The starting design was a minibinder of 67 residues, built as three helices and aimed at a phosphoribosyltransferase domain-containing protein from an Actinomycetes bacterium. Everything reported here, the structures as well as the effects of mutations, was computed by a structural model: likely, but never checked by experiment.

Target sequence: MILDFLLPAPCVVCGRLPKPLCEDCETRAQISISTIGSIKVFSAGLLEGDLEQVVRSYKDKHRMALEKSLRELLRVSIEAARQLDHFDAFALPPRNPSNYRQRGFSPVERLAKNPALSSLKRVRISASRRLVDQRGLGFQQRKANLNFAFSAQPGSGNILLVDDVMTTGATLQELARCLRSAGYGVSTGCVVANRSASDLRPAKGPEFGGF

Starting binder sequence: NEEKEIEKIAMKRLKLLYRLMPGNVKKEVFGIDGDGELTEEEKKKLEKFYKKFRKDVLEEYKERKKQ

In the predicted complex, all three binder helices met the target. On helix 1, the binder's R13 formed a salt bridge with the target's E79, although it also sat near a like charge, the target's R75. L17 rested against the target's E79 and A80, and R19 paired with the target's E26. L20 lay among the target's L21, I31 and V76, and its backbone hydrogen-bonded to the backbone of I31.

On helix 2, the binder's V25 covered the target's I31 and I33, E28 formed a salt bridge with the target's K40, and V29 and F30 both met the target's Q83. Helix 3 ran past the target's E79, R82 and Q83 with F49, K52 and F53, then reached P115, S118 and S119 with E59, E60 and E63. The surface was therefore mixed: a greasy patch around I31 and V76, ringed by charged and polar residues.

The first variant carried E63A, near the end of the binder's helix 3. It was favored by the calculation and became the incumbent. Both the old glutamate and the new alanine lay against the target's S118 and S119, so the local contacts don't explain the gain. The whole pose shifted somewhat, and the benefit may have come from there.

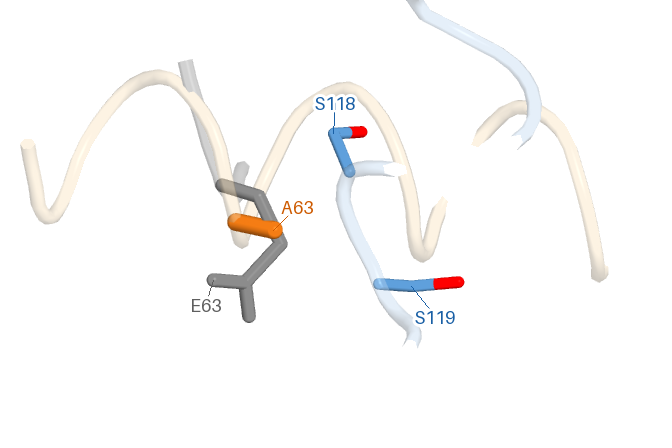
The mutation E63A beside the target's S118 and S119, with the old side chain in gray, the new one orange and the target's residues blue. Dashes in these pictures mark polar contacts in a single prediction; the text follows the consensus of the predictions, so the two can differ.

The next variant combined R13W on helix 1 with E59W on helix 3. Together they were expected to hurt badly, and the incumbent stayed. R13 had held a salt bridge with the target's E79, while E59 had only grazed the target's R82 and S119. With both tryptophans in place, the model could no longer settle on a binding pose. Losing the positive charge opposite E79 is a plausible cause, but the pair can't be untangled here.

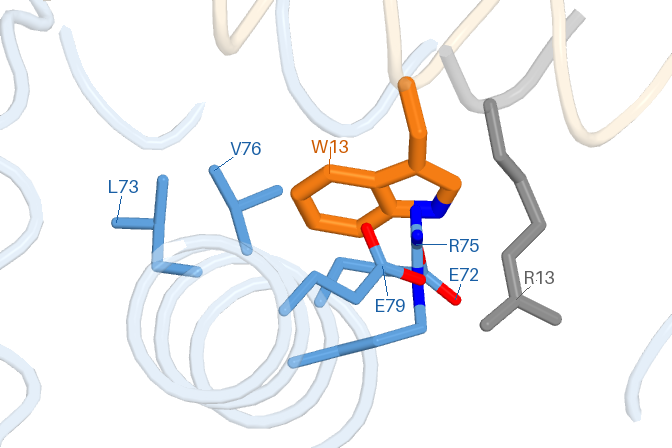
The mutation R13W, laid onto the earlier design's pose, near the target's R75, V76 and E79.

L20N, near the end of the binder's helix 1, was tried alone. The calculation disfavored it, so the incumbent was kept. The leucine had touched the target's L21, I31 and V76. The asparagine kept the backbone hydrogen bond to I31 and touched A29 and I31, but lost L21 and V76. A polar side chain probably suits this greasy patch less well.

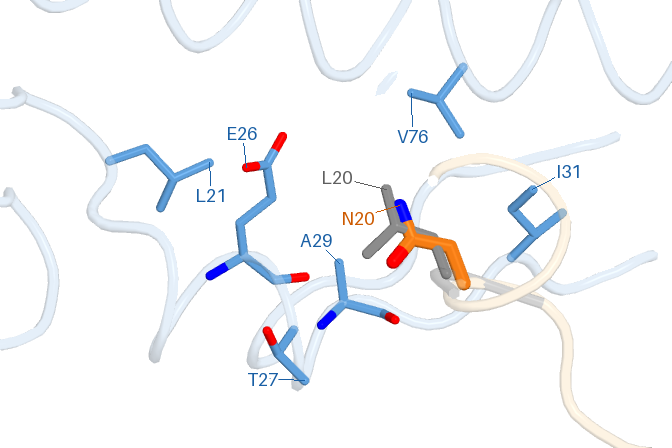
The mutation L20N among the target's L21, A29, I31 and V76.

Another variant tested F49A, on the binder's helix 3. It was strongly disfavored, and the incumbent held its place. The phenylalanine had rested on the target's Q83. With alanine there, the model found no pose it trusted, so there were no new contacts to compare. The loss of a large aromatic surface may have mattered in this version of the binder.

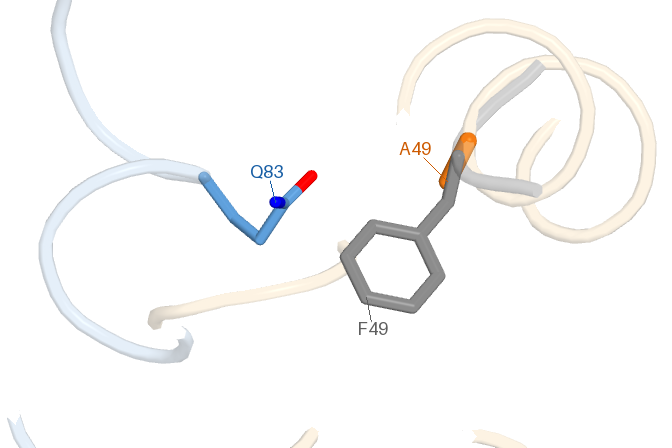
The mutation F49A, laid onto the earlier design's pose, near the target's Q83.

L16M on helix 1 and E60P on helix 3 arrived together. The pair was expected to do serious harm and was not carried forward. L16 had made only marginal contact with the target's R75 and V76, whereas E60 had sat against P115, close to the like charge of E79. The model then lost its grip on the binding pose. Proline tends to disrupt helices, which makes E60P a reasonable suspect, though the two mutations were not separated.

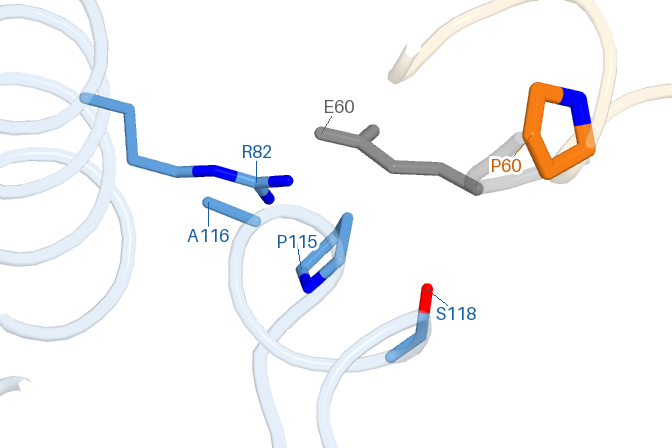
The mutation E60P, laid onto the earlier design's pose, near the target's R82, P115, A116 and S118.

F53M and D56N, one helical turn apart on the binder's helix 3, were combined in the following variant. The calculation favored the pair by a wide margin, and it became the incumbent. M53 touched the target's E79 and Q83 only lightly, where F53 had rested firmly on E79. N56 hydrogen-bonded to the target's R82 and lay against it, where D56 had made only glancing contact. Nearby, the binder's K52 gained contacts with Q83, and E59 formed a salt bridge with R82, while V29 lost its contact with Q83. The richer set of contacts around R82 may account for the gain, but credit can't be divided between the two mutations.

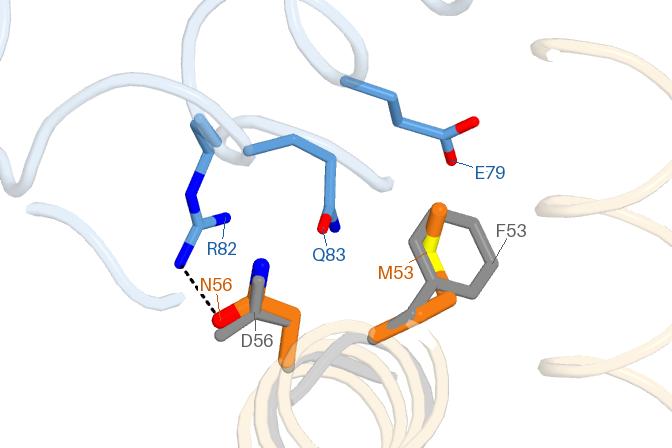
The mutations F53M and D56N near the target's E79, R82 and Q83.

L20N was then tested in this new incumbent. It was expected to hurt badly, and the variant was dropped. Here L20 had touched the target's A29, I31 and V76. The asparagine gained a hydrogen bond to the backbone of E26 and kept the backbone pairing with I31, but gave up A29 and V76. The binder's F30 also lost its contact with Q83. The new polar contact apparently did not make up for the lost greasy ones.

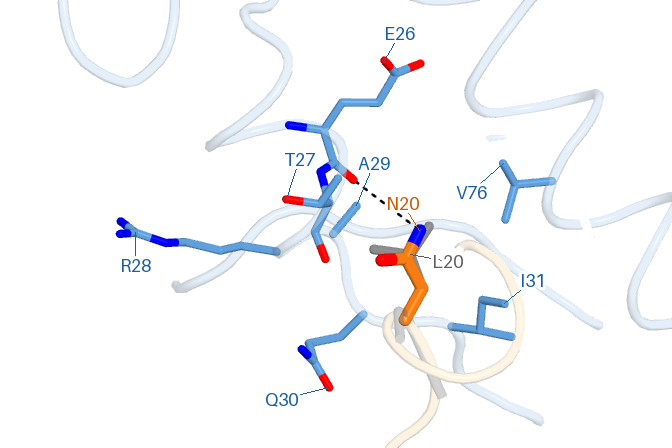
The mutation L20N near the target's E26, A29, I31 and V76.

L17D and R19K, both on the binder's helix 1, came as a pair. They were strongly disfavored, leaving the incumbent in place. D17 gained a salt bridge with the target's R75 but lost L17's contacts with E79 and A80. K19 touched T27 and no longer paired with E26, as R19 had. The disturbance spread: the binder's R13 lost its salt bridge with E79, and L20 lost I31. Putting a charge where a greasy side chain had been is one likely problem, but the variant doesn't show which mutation did more damage.

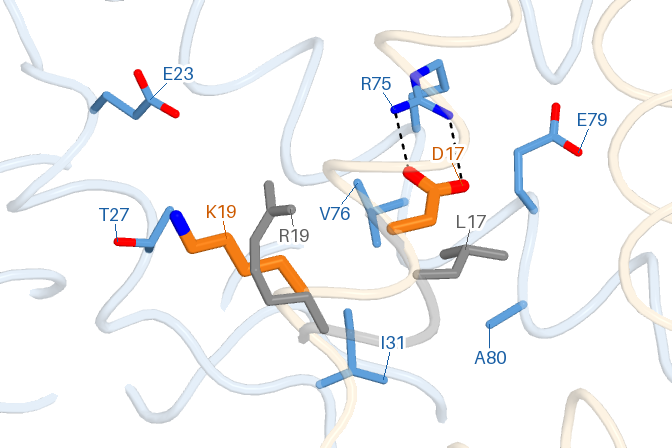
The mutations L17D and R19K near the target's T27, R75, V76, E79 and A80.

K52E reversed the charge at a position midway along the binder's helix 3. The prediction was a large loss, and the mutation was not kept. The lysine had hydrogen-bonded to the backbone of the target's R82 and Q83 while lying against Q83. The glutamate made neither hydrogen bond and only brushed Q83. Losing that close contact with Q83 is the likeliest reason for the drop.

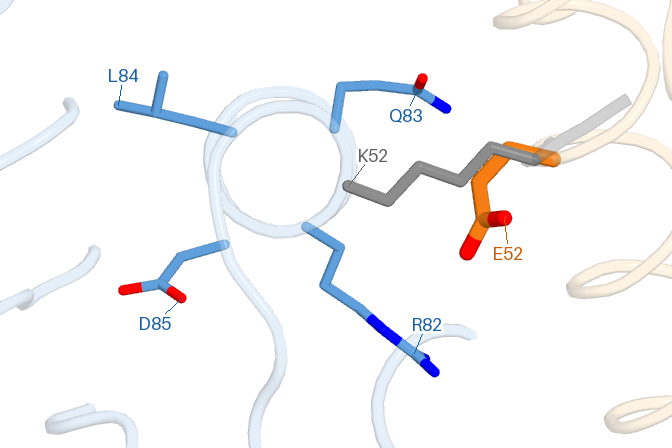
The mutation K52E near the target's R82 and Q83.

E60D and A63R, neighbors near the end of the binder's helix 3, were tried together. The calculation disfavored them heavily, and the incumbent remained. On paper the contacts looked richer: D60 formed a salt bridge with the target's R82 and hydrogen bonds to S119, while R63 touched S118 and S119. Against that, E60's contact with P115 and the salt bridge between the binder's E59 and R82 were gone. These changes don't clearly explain so large a drop, and neither mutation can be singled out.

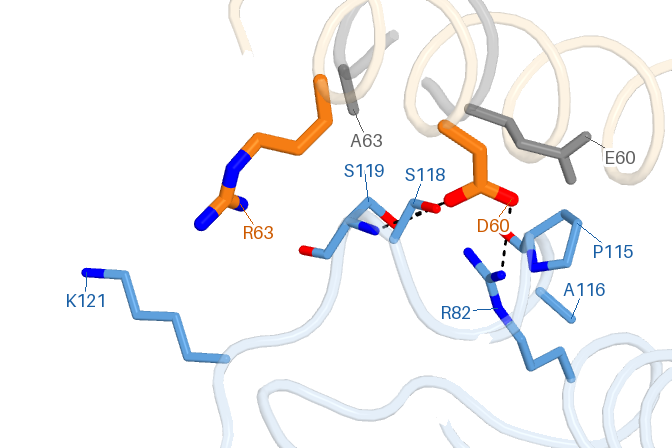
The mutations E60D and A63R near the target's R82, P115, S118 and S119.

R13W was now tested without a partner, on the binder's helix 1. It was expected to hurt severely, and the incumbent was unchanged. R13 had been in contact with the target's E79 and held a salt bridge with it, despite the nearby positive charge of R75. With tryptophan, the model gave no dependable pose. Tryptophan is bulky but uncharged, so it can't replace the salt bridge to E79.

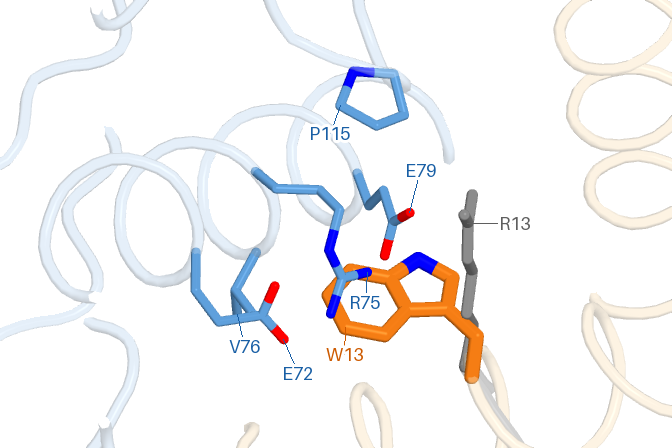
The mutation R13W, laid onto the earlier design's pose, near the target's R75, V76 and E79.

V25I on helix 2 was paired with M53Q on helix 3. The combination was strongly disfavored and went no further. V25 had lain against the target's I31 and I33, and M53 had touched E79 and Q83 lightly. The model lost confidence in the pose, and the earlier contacts don't say why: isoleucine is only slightly larger than valine, and M53 had little contact to lose. The two effects remain tangled.

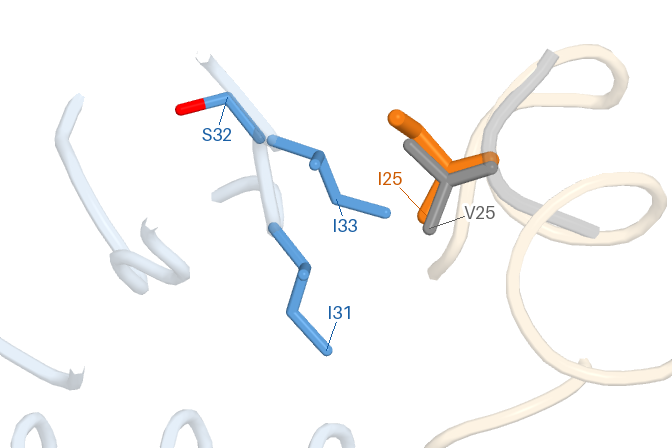
The mutation V25I, laid onto the earlier design's pose, near the target's I31 and I33.

F49A was tried again, now in a binder carrying M53 and N56. This time it was expected to help, and it became the incumbent. F49 had again rested on the target's Q83. The alanine instead made a hydrogen bond to Q83 through its own backbone, and the binder's V29 regained contact with Q83. K52 lost its hydrogen bond to the backbone of R82 but kept the one to Q83. The smaller side chain may have let other parts of the binder approach Q83, an effect that evidently depends on the surrounding sequence.

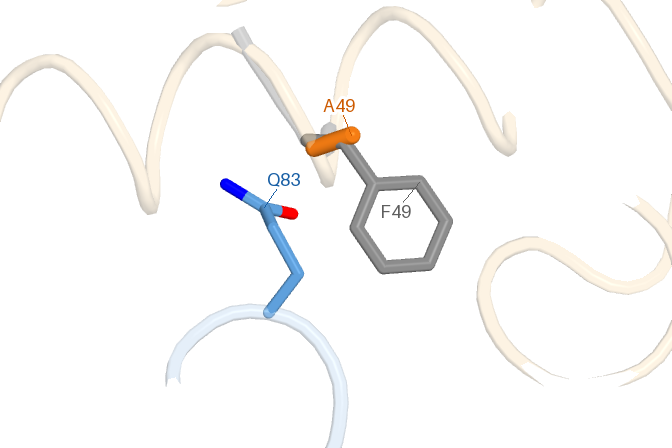
The mutation F49A near the target's Q83.

L17H placed a histidine on the side of helix 1 facing the target. It was disfavored by the calculation, and the incumbent stayed. The histidine hydrogen-bonded to the target's E79 and touched I31 and A80, but lost L17's contact with V76. Elsewhere, the binder's M21 lost A80 and N56 lost its hydrogen bond to R82, though E60 gained a salt bridge there. A more polar side chain is probably a poorer match for the greasy part of this site.

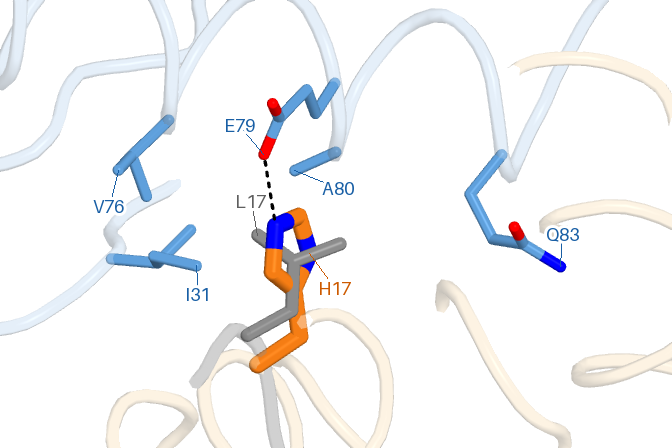
The mutation L17H near the target's I31, V76, E79 and A80.

A63E restored the glutamate near the end of the binder's helix 3. The calculation saw next to no difference, so the incumbent was kept. Alanine had touched the target's S118, and glutamate reached both S118 and S119. The extra contact brought no clear advantage, perhaps because neither serine offers a charge to pair with.

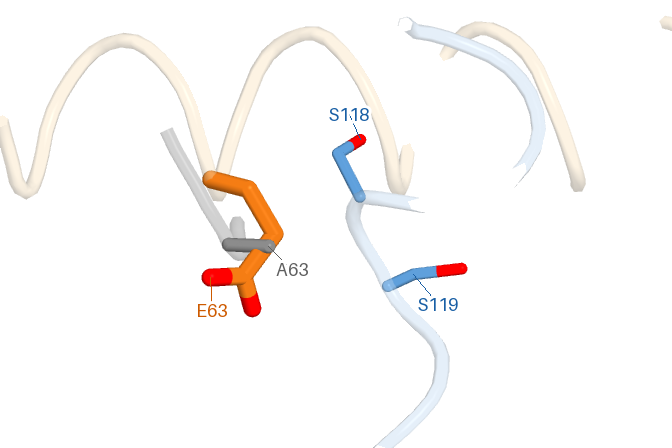
The mutation A63E near the target's S118 and S119.

E28Y replaced a charged side chain with an aromatic one on the binder's helix 2. It came out about level, and the incumbent was retained. E28 had touched the target's I33 and formed a salt bridge with K40. The tyrosine gave up that salt bridge but spread over I33, K40 and L84. Wider contact probably offset the lost charge pairing.

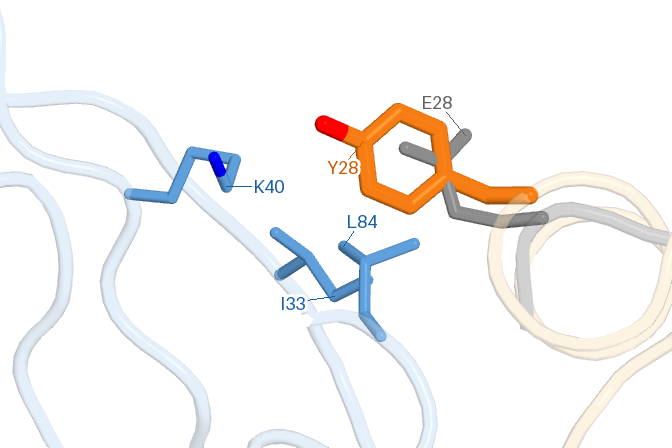
The mutation E28Y near the target's I33, K40 and L84.

K52V then tested a smaller, greasy side chain on the binder's helix 3. It was expected neither to help nor to hurt noticeably, and the incumbent stayed. The lysine's hydrogen bond to the backbone of the target's Q83 disappeared, but the valine still lay against Q83. That suggests the contact with Q83 matters more here than the hydrogen bond.

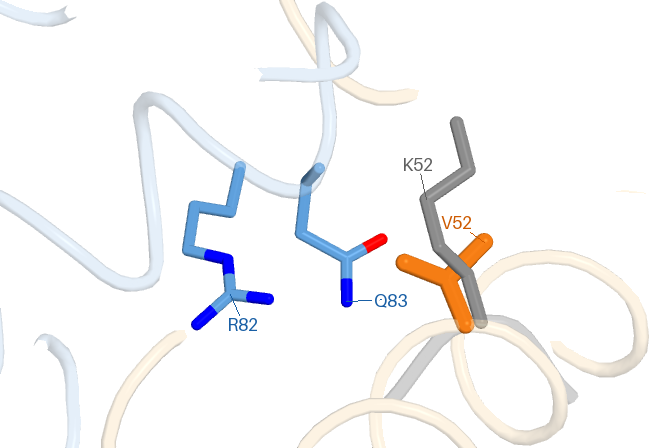
The mutation K52V near the target's R82 and Q83.

K52P put a proline at the same position. It was heavily disfavored, and the incumbent was not replaced. The proline lost the hydrogen bond and hardly reached the target's Q83, while the binder's L20 also lost A29. A new contact between the binder's E59 and S119 did not compensate. Proline's poor fit within a helix is a likely contributor.

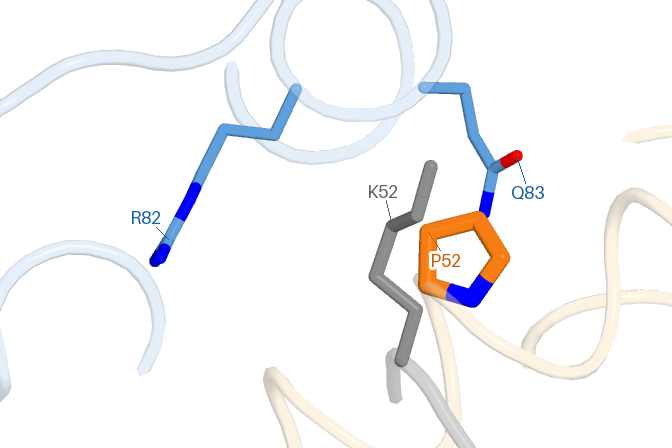
The mutation K52P near the target's R82 and Q83.

The overall best was therefore the starting design with E63A, F53M, D56N and F49A, predicted to be far better than the original.

Final binder sequence: NEEKEIEKIAMKRLKLLYRLMPGNVKKEVFGIDGDGELTEEEKKKLEKAYKKMRKNVLEEYKARKKQ

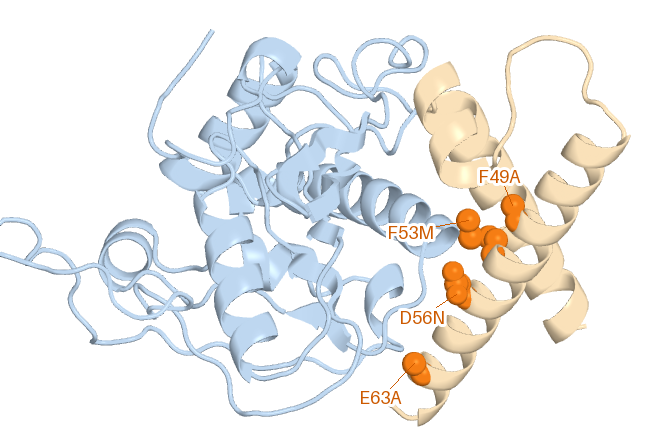
The whole final complex, with the target in pale blue, the binder in pale orange and the side chains that differ from the start as orange spheres.

What does this target want from a binder? Along helix 1, the predictions favor greasy side chains facing the patch around the target's I31, V76 and A80. Leucine at binder position 20 was preferred to asparagine in two versions of the design, and leucine at 17 was preferred to histidine. Aspartate at 17 also fared badly, though only alongside R19K. Position 13 calls for a positive charge to meet the target's E79, and tryptophan should be avoided there. Keeping R19 opposite the target's E26 is sensible, but its value was never isolated.

On helix 2, V25 covers the target's I31 and I33 and is worth keeping, although its replacement was tested only with a second mutation. Position 28 is more forgiving: glutamate can pair with the target's K40, or tyrosine can spread across its surroundings, with about the same predicted result.

Helix 3 carries the contacts to the target's R82 and Q83. The predictions favor methionine at 53 together with asparagine at 56, as a pair. With those in place, alanine is favored at 49, but the same mutation looked damaging before them, so context matters. Position 52 needs a side chain that stays against Q83: lysine and valine both serve, while glutamate and proline are best avoided. Glutamate at 59 can pair with R82, and glutamate at 60 is the safer choice, though the alternatives at both positions were tried only in combinations. At 63, alanine helped early on, yet glutamate later did about as well, so that end of the helix seems to offer little to gain.